Side-chain requirements for a nanobody against an ArsR family regulator

The site considered here, on an ArsR family transcriptional regulator from Hymenobacteraceae, poses a problem of mixed chemistry. Acidic and basic side chains lie among leucines on a surface of helix, strand and loop, and a binder must cover the nonpolar groups without stranding the charged ones away from water. All structures and binding effects described here are inferred by computation, not observed.

The target sequence is: MAKESRILKALYTLATGHGNPLEARINPVEISKQTPGLSLGEVEQEIRDLDLKKWVVMERSDTLDMYCRFTPVGLQEAEKYAS

The starting nanobody sequence is: EVQLQASGGGFVQPGGSLRLSCAASGATSNVNQMGWFRQAPGKEREFVSAILFSPRITHYYADSVKGRFTISRDNSKNTVYLQMNSLRAEDTATYYCAWRLVSSSNEVRYYWGQGTQVTVSS

The two are predicted to dock like this:
């Protein structure tokens, strides 16, 4: 619960800083910098769980990094944490 | 420094099988992800498969290989395998293994092996 809301808030902040938040591709490494106390592995696992419930879409790259972006539903849910 | 050695490539008929191995030497305690990429001549490198560790083990496959390829590792975490079944001509490529290590401060490092050639031809 606390991990999910922290990650959603960080993702929301990063995505809205990129112009259209539905088009922002965010590296979980950047999320981990805003979630002290969470390892990158924990951040990536939470994002995988968000992908399973269709709040984000994970996209593979030409490296071992995966990027994520909001779905419209996920963005709407994340706004609840953007205070 | 981590050094990666990929092996197991070769020539095989369509429908055949090969098993690739990628062995690491050096400090591997921080490994977060291992994977395979491939590149055919004149094409861009493309993702094939990855296994993520910690906190939970998760396996990923490109759509083009799902159901035919299986990624795995040994218990020592120093070797990753790619079992390739039902091979097709389009699987012909140089296959590269890659490892991603993450420090306790969340600093990421990437390592790539030299490739091993897979040729699927009658």
């Amino acid at each position: 619960m606390a991990k999910e809301s922290r990650i959603l808030k960080a993702l929301y902040t990063l995505a809205t800083g990129h112009g259209n938040p539905l088009e922002a591709r965010i590296n979980p490494v950047e999320i981990s910098k805003q979630t002290p106390g969470l390892s990158l592995g924990e951040v990536e696992q939470e994002i995988r769980d968000l992908d399973l419930k269709k709040w984000v879409v994970m996209e593979r790259s030409d490296t071992l990094d995966m990027y994520c972006r909001f779905t419209p539903v996920g963005l709407q849910e994340a706004e609840k944490y953007a205070s | 420094e981590v050094q990666l050695q990929a092996s197991g490539g070769g020539f095989v008929q369509p429908g055949g099988s090969l098993r690739l191995s990628c062995a690491a030497s050096g400090a591997t305690s921080n490994v977060n992800q291992m994977g395979w990429f491939r590149q055919a001549p004149g094409k861009e490198r493309e993702f094939v498969s990855a296994i993520l560790f910690s906190p939970r083990i998760t396996h990923y496959y490109a759509d083009s290989v799902k159901g035919r390829f299986t990624i795995s590792r040994d218990n020592s975490k120093n070797t990753v395998y790619l079992q390739m079944n039902s091979l097709r001509a389009e699987d012909t490529a140089t296959y590269y293994c890659a490892w991603r290590l993450v420090s306790s401060s969340n600093e990421v490092r990437y390592y790539w092996g030299q490739g091993t050639q897979v040729t699927v031809s009658s």

Numbering is sequential along each chain, not by an antibody scheme. Mutations are always in the binder, and each mutant is made from and compared with the working design, the best so far.

The first mutant combines R56D, R100I and Y110L. In the binder, Arg56 of CDR2 lies against target Gln45 and forms a salt bridge with Asp49. In CDR3, Arg100 pairs with target Glu44 and Asp65 and rests on Leu64, while Tyr110 hydrogen bonds to Asp65. With these mutations installed, the nanobody is predicted to be a far inferior binder. No reliable complex emerges. Removing positive charge opposite acidic residues is a plausible cause, though the mutations cannot be separated.

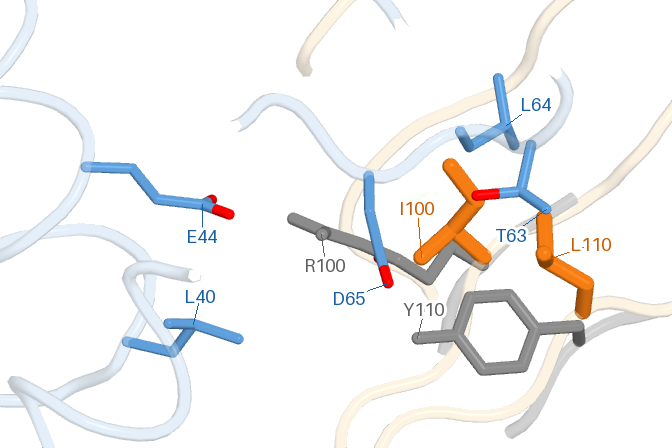
R100I and Y110L, overlaid on the earlier pose near target Glu44, Leu64 and Asp65, with old side chains gray, new ones orange and target residues blue. Dashes in these pictures mark polar contacts in a single prediction; some don't hold up in repeat predictions, and the text doesn't count them.

W99F alters a CDR3 tryptophan that only grazes target Leu64. The binder bearing it is predicted to perform like the working design, which is retained. Phenylalanine makes the same marginal contact, suggesting that the larger ring adds little.

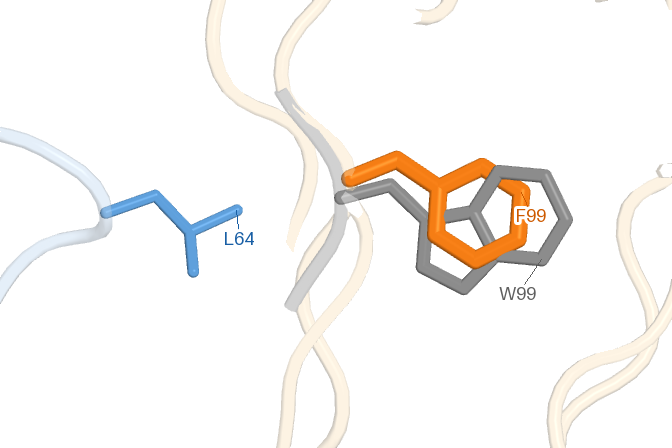
W99F beside target Leu64.

R100L alone replaces the arginine that bridges target Glu44 and Asp65. In its presence, predicted binding appears greatly diminished, and the binder cannot be placed with confidence. Leucine could in principle still cover target Leu64 but offers nothing to the carboxylates, so the charge pairing is probably what matters.

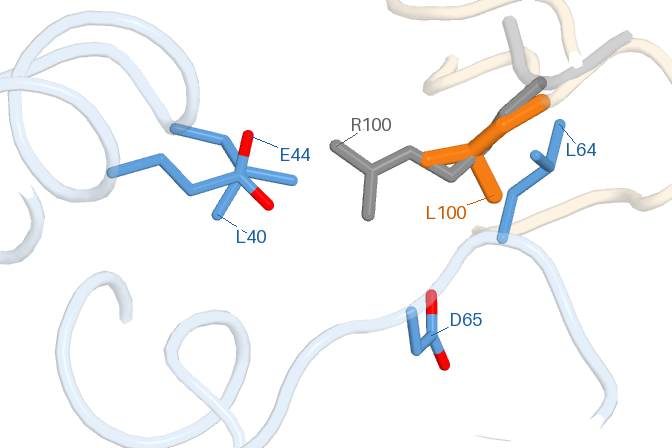
R100L, overlaid on the earlier pose near target Glu44, Leu64 and Asp65.

Binding is evaluated next for A98V, at a CDR3 alanine in contact with target Leu64. The mutation hurts predicted binding. Valine keeps that contact, and binder Tyr110 gains one with target Thr63, so the contacts do not explain the decline. A branched side chain may fit this space less comfortably than a methyl group.

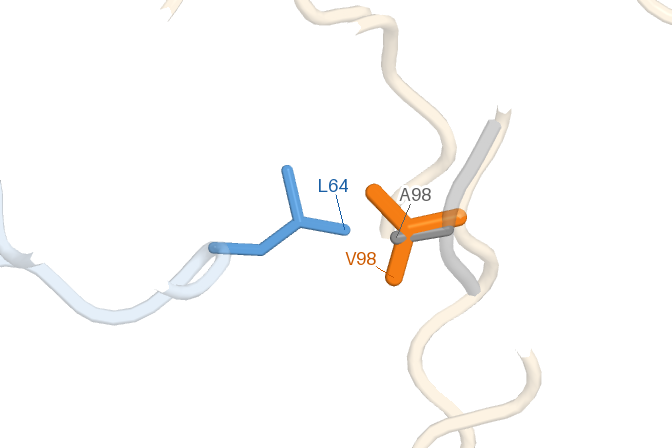
A98V beside target Leu64.

G35N, P55E and Y110V are made together. Gly35 of CDR1 brushes target Leu64, Pro55 of CDR2 sits against the helix at Gly41 and Gln45, and Tyr110 bonds to Asp65. Against the working design, this mutant is predicted to bind far more weakly, with no dependable pose. Crowding at position 35, a new carboxylate near an acidic helix and the loss of the tyrosine hydroxyl could each contribute.

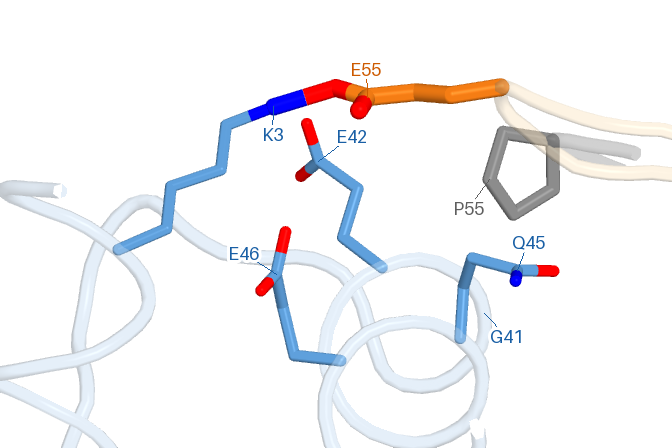
P55E near target Gly41, Glu42, Gln45 and Glu46.

R56P, T58S and R100N change both acid-pairing arginines and CDR2 Thr58, which touches and hydrogen bonds to target Arg48. With these installed, the nanobody is expected to be a much poorer binder. Its position on the target is unresolved. Asparagine is short and neutral, so the loss of Arg100 may be explanation enough.

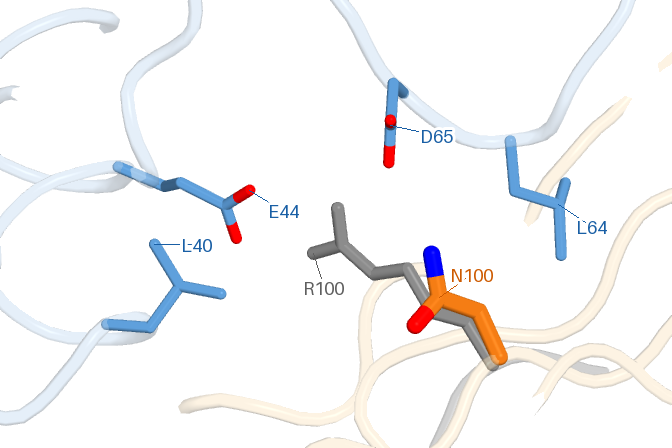
R100N, overlaid on the earlier pose near target Glu44, Leu64 and Asp65.

L52I, R100G and Y110D alter a CDR2 leucine at the fringe of target Glu44 and Arg48, together with both CDR3 partners of Asp65. The binder bearing them is predicted to underperform the working design by a wide margin, and no trustworthy complex results. Losing the arginine while placing an acid near target Asp65 is probably unfavorable, and it obscures any effect of L52I.

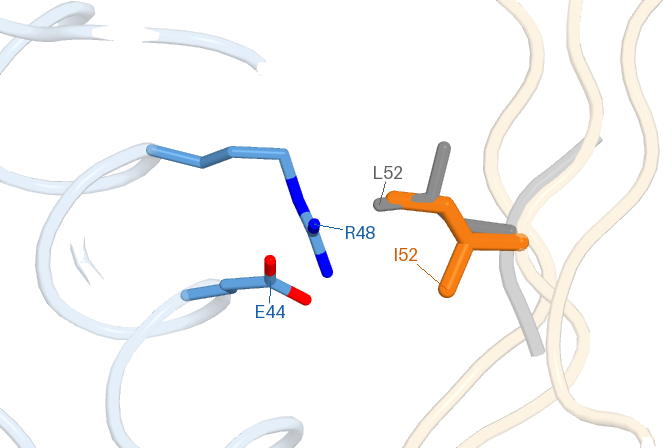
L52I, overlaid on the earlier pose near target Glu44 and Arg48.

P55I and Y110H replace the proline against target Gly41 and Gln45 and the tyrosine bonded to Asp65. In their presence, predicted binding appears enhanced, and this mutant becomes the working design. His110 keeps the hydrogen bond to Asp65 and also contacts target Leu64. Ile55 only skims Gln45, and binder Asn106 loses its bond to the backbone of target Leu38. A compact ring that serves both polar and nonpolar neighbors may account for the gain, but neither mutation is tested alone.

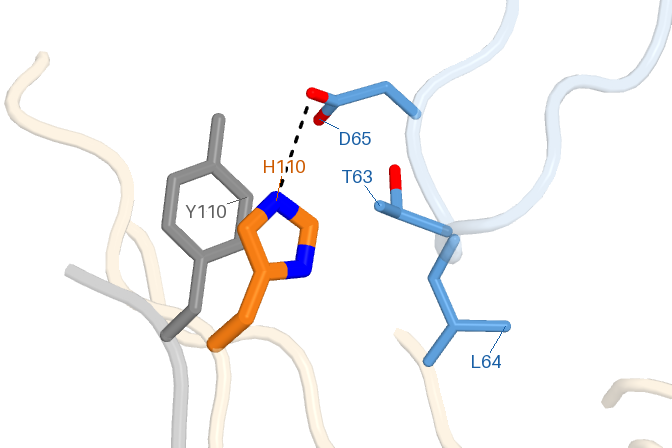
Y110H beside target Thr63, Leu64 and Asp65.

L52I is now evaluated by itself, at a leucine that in this design lies against target Arg48. It helps predicted binding and is carried forward. Isoleucine retains the contact, the backbone of binder Ser54 gains a hydrogen bond to Arg48, and Ile55 settles against target Gly41 and Gln45. Branching closer to the backbone may seat CDR2 better on the helix. The earlier decline with L52I thus probably came from its companion mutations.

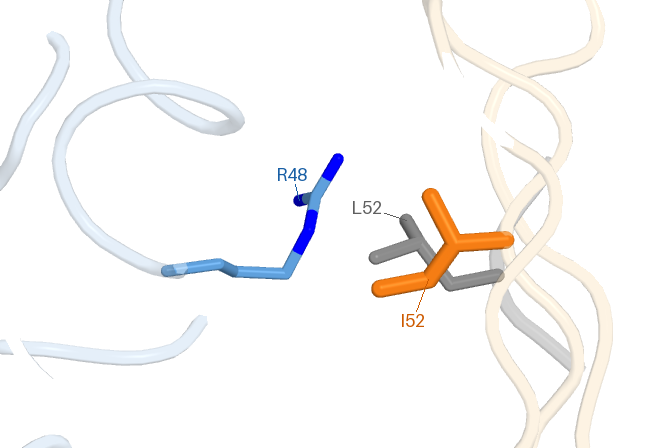
L52I beside target Arg48.

Q33A, T58S and R100G follow. Gln33 of CDR1 hydrogen bonds to target Arg60 and the Leu64 backbone while touching Leu64, Thr58 now only brushes Gln45 and Arg48, and Arg100 holds its salt bridges. Relative to the working design, the mutant is predicted to bind far more weakly and has no well-defined pose. Glycine cannot supply the charge at position 100, which leaves the cost of the other mutations unknown.

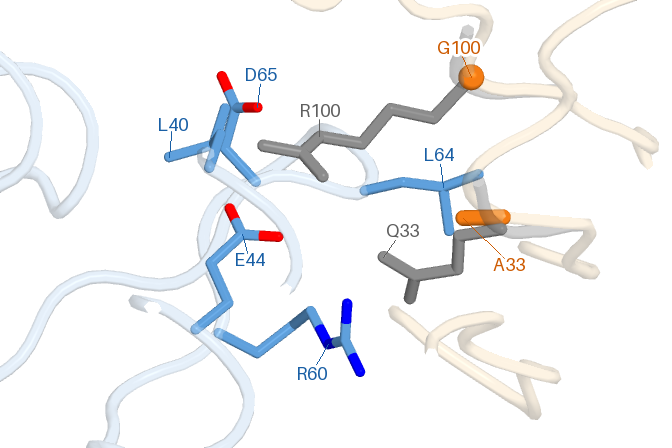
R100G and Q33A, overlaid on the earlier pose near target Glu44, Arg60, Leu64 and Asp65.

The next mutant carries A50K, S54G and A98P. Ala50 of CDR2 lightly touches target Arg60 and Leu64, the Ser54 backbone bonds to Arg48, and Ala98 meets Leu64. With these installed, the nanobody is predicted to be an inferior binder. Lys50 reaches target Leu64 and Met66 and bonds to the Leu64 backbone, and Pro98 still meets Leu64, but Gly54 disengages. The binder also loses the Gln33 bond to Arg60, the Ile55 contact with Gly41 and the Tyr60 contact with Met66. The new contacts seem to come at the expense of established ones, although no single mutation can be blamed.

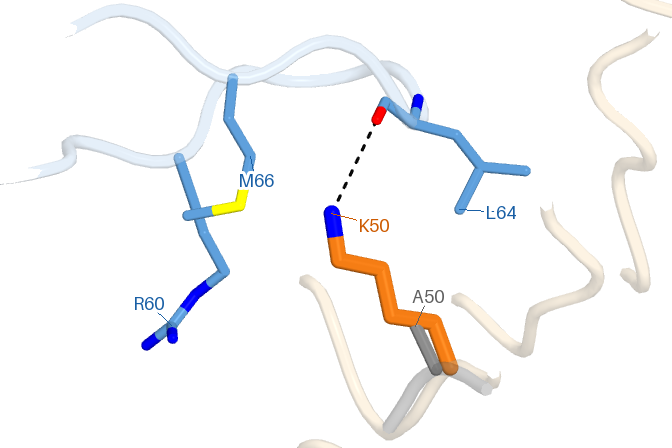
A50K among target Arg60, Leu64 and Met66.

Q33S, S54G and V102A shorten the glutamine at target Arg60 and Leu64, the serine at Arg48 and a CDR3 valine that covers Leu40. The binder bearing them is predicted to fall far short of the working design. Ser33 and Ala102 scarcely reach their respective leucines, Gly54 makes no lasting contact, and Ile55 leaves the helix. Binder Asn32 gains a hydrogen bond to target Glu44, evidently too little to offset this widespread loosening.

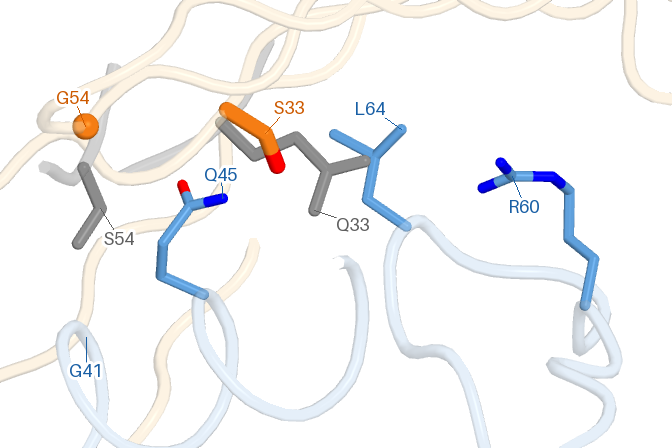
Q33S and S54G with target Gly41, Gln45, Arg60 and Leu64.

G35N alone adds a side chain to the glycine bordering target Leu64. In its presence, predicted binding appears sharply diminished, and no credible pose is found. A slight contact can evidently mark a sensitive position: there may be no room for an amide, or the nanobody's own fold may favor glycine. This mutation could also explain the earlier result with P55E and Y110V.

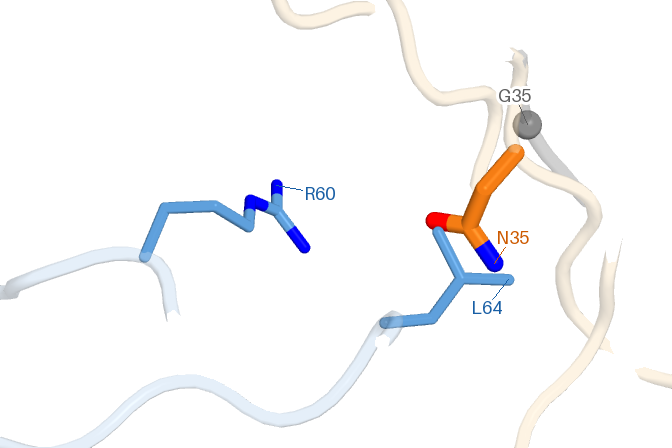
G35N, overlaid on the earlier pose near target Arg60 and Leu64.

Binding is evaluated for R56P with R100S. Arg56 now makes a backbone hydrogen bond to target Gln45 as well as pairing with Asp49, and Arg100 spans Glu44 and Asp65. The pair severely hurts predicted binding, leaving the placement uncertain. Serine, like every other replacement for Arg100, lacks positive charge, and proline may add a penalty of its own.

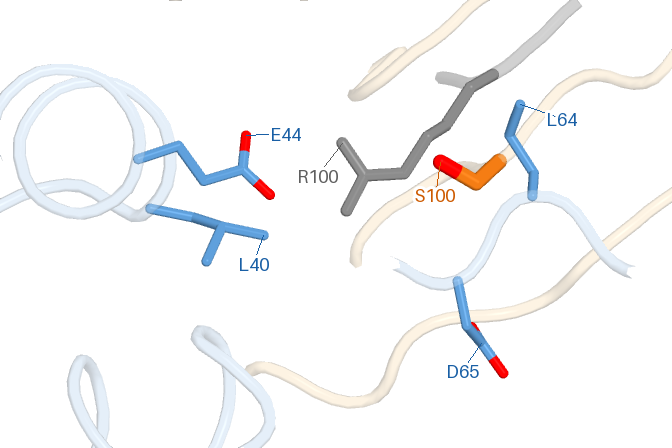
R100S near target Glu44, Leu64 and Asp65.

R56N isolates the arginine that engages target Gln45 and Asp49. Compared with the working design, the mutant is predicted to bind more weakly. Asn56 has no persistent contact, and binder Ser54 and Ile55 also lose their hold on the helix. A long, basic side chain here may help keep CDR2 against the target.

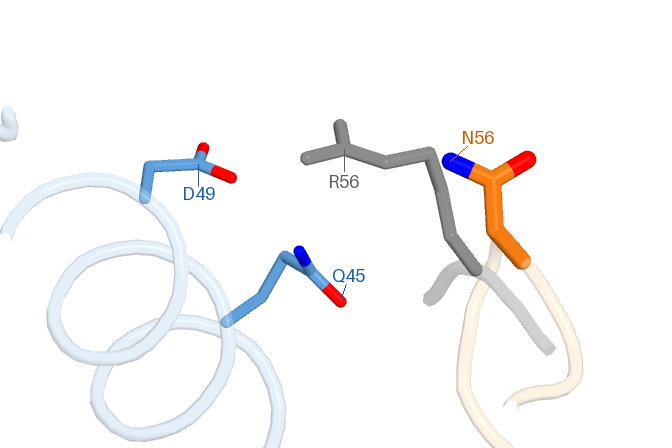
R56N near target Gln45 and Asp49.

M34T, F53L and R56K change a CDR1 methionine that grazes target Leu64, a CDR2 phenylalanine with no stable target contact, and the same arginine. With these installed, the nanobody is predicted to be a superior binder, and it becomes the working design. Thr34 remains marginal, Leu53 remains out of contact, and Lys56 only brushes target Gln45 and Arg48. The Asp49 salt bridge and the Ser54 bond to Arg48 both disappear, so the contacts do not explain the gain. That salt bridge is apparently dispensable here, although lysine preserves the positive charge.

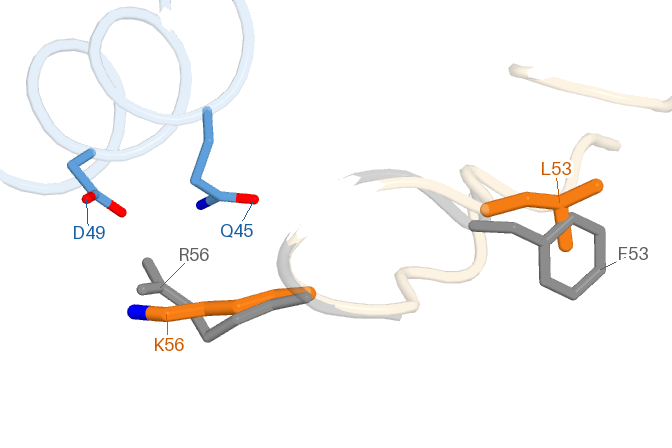
R56K and F53L near target Gln45 and Asp49.

Q33L, I55G and E107G replace the glutamine bonded to target Arg60 and Leu64, the isoleucine now lying across Gly41, Glu42 and Gln45, and a CDR3 glutamate with no regular partner. The binder bearing them is predicted to greatly underperform the working design, and no convincing complex forms. Leucine cannot make the amide's hydrogen bonds and glycine would uncover the helix, so either could be responsible.

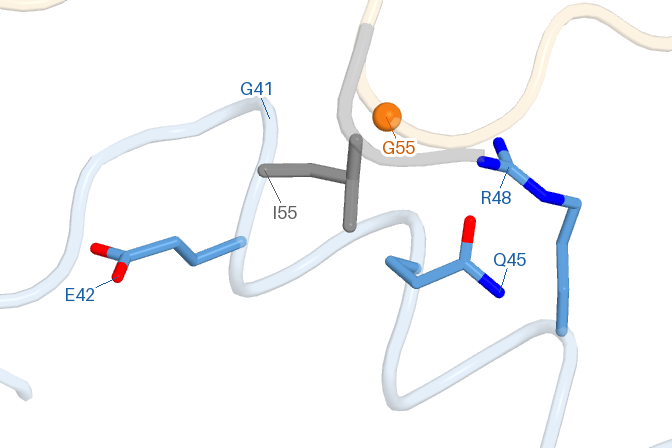
I55G near target Gly41, Glu42, Gln45 and Arg48.

A98R replaces the alanine against target Leu64. In its presence, predicted binding appears greatly diminished, with no secure pose. Despite the nearby target acids, arginine is probably too bulky, in keeping with the milder decline for valine.

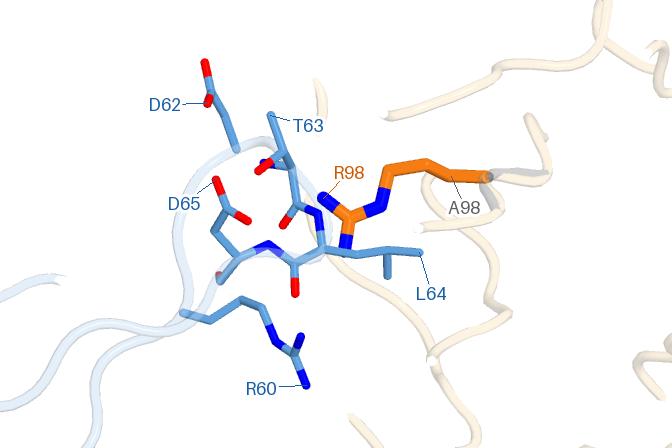
A98R, overlaid on the earlier pose near target Arg60, Asp62, Thr63, Leu64 and Asp65.

The best design overall carries M34T, L52I, F53L, P55I, R56K and Y110H. Its modelled interface is confident, and it is predicted to bind far better than the starting nanobody.

Its sequence is: EVQLQASGGGFVQPGGSLRLSCAASGATSNVNQTGWFRQAPGKEREFVSAIILSIKITHYYADSVKGRFTISRDNSKNTVYLQMNSLRAEDTATYYCAWRLVSSSNEVRHYWGQGTQVTVSS

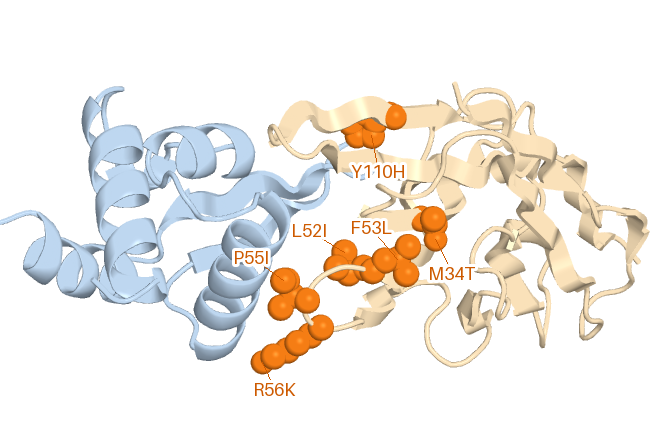
The final complex, with the target pale blue, the binder pale orange and side chains that differ from the start shown as orange spheres.

For this target, the predictions most clearly favor binder Arg100, pairing with target Glu44 and Asp65, and very small residues beside Leu64, namely Gly35 and Ala98. They are also consistent with a hydrogen-bonding ring such as His110 at Asp65, and with Gln33 at Arg60 and the Leu64 backbone, although neither position is changed in isolation. The binder's framework residues Phe37, Arg45, Phe47 and Trp112, never varied, enclose the target segment from Arg60 to Leu64.

Along the target helix, the predictions favor binder Ile52 against Arg48, with Ile55 over Gly41 to Gln45 and a long, basic residue at position 56. Binder Val102 and Asn106 cover target Leu40, Asn32 bonds to Glu44, and Tyr60 adjoins Arg48. The changes to avoid, on these predictions, are removing the charge at position 100, enlarging positions 35 or 98, placing a short neutral residue at 56, and shortening several contacting side chains at once.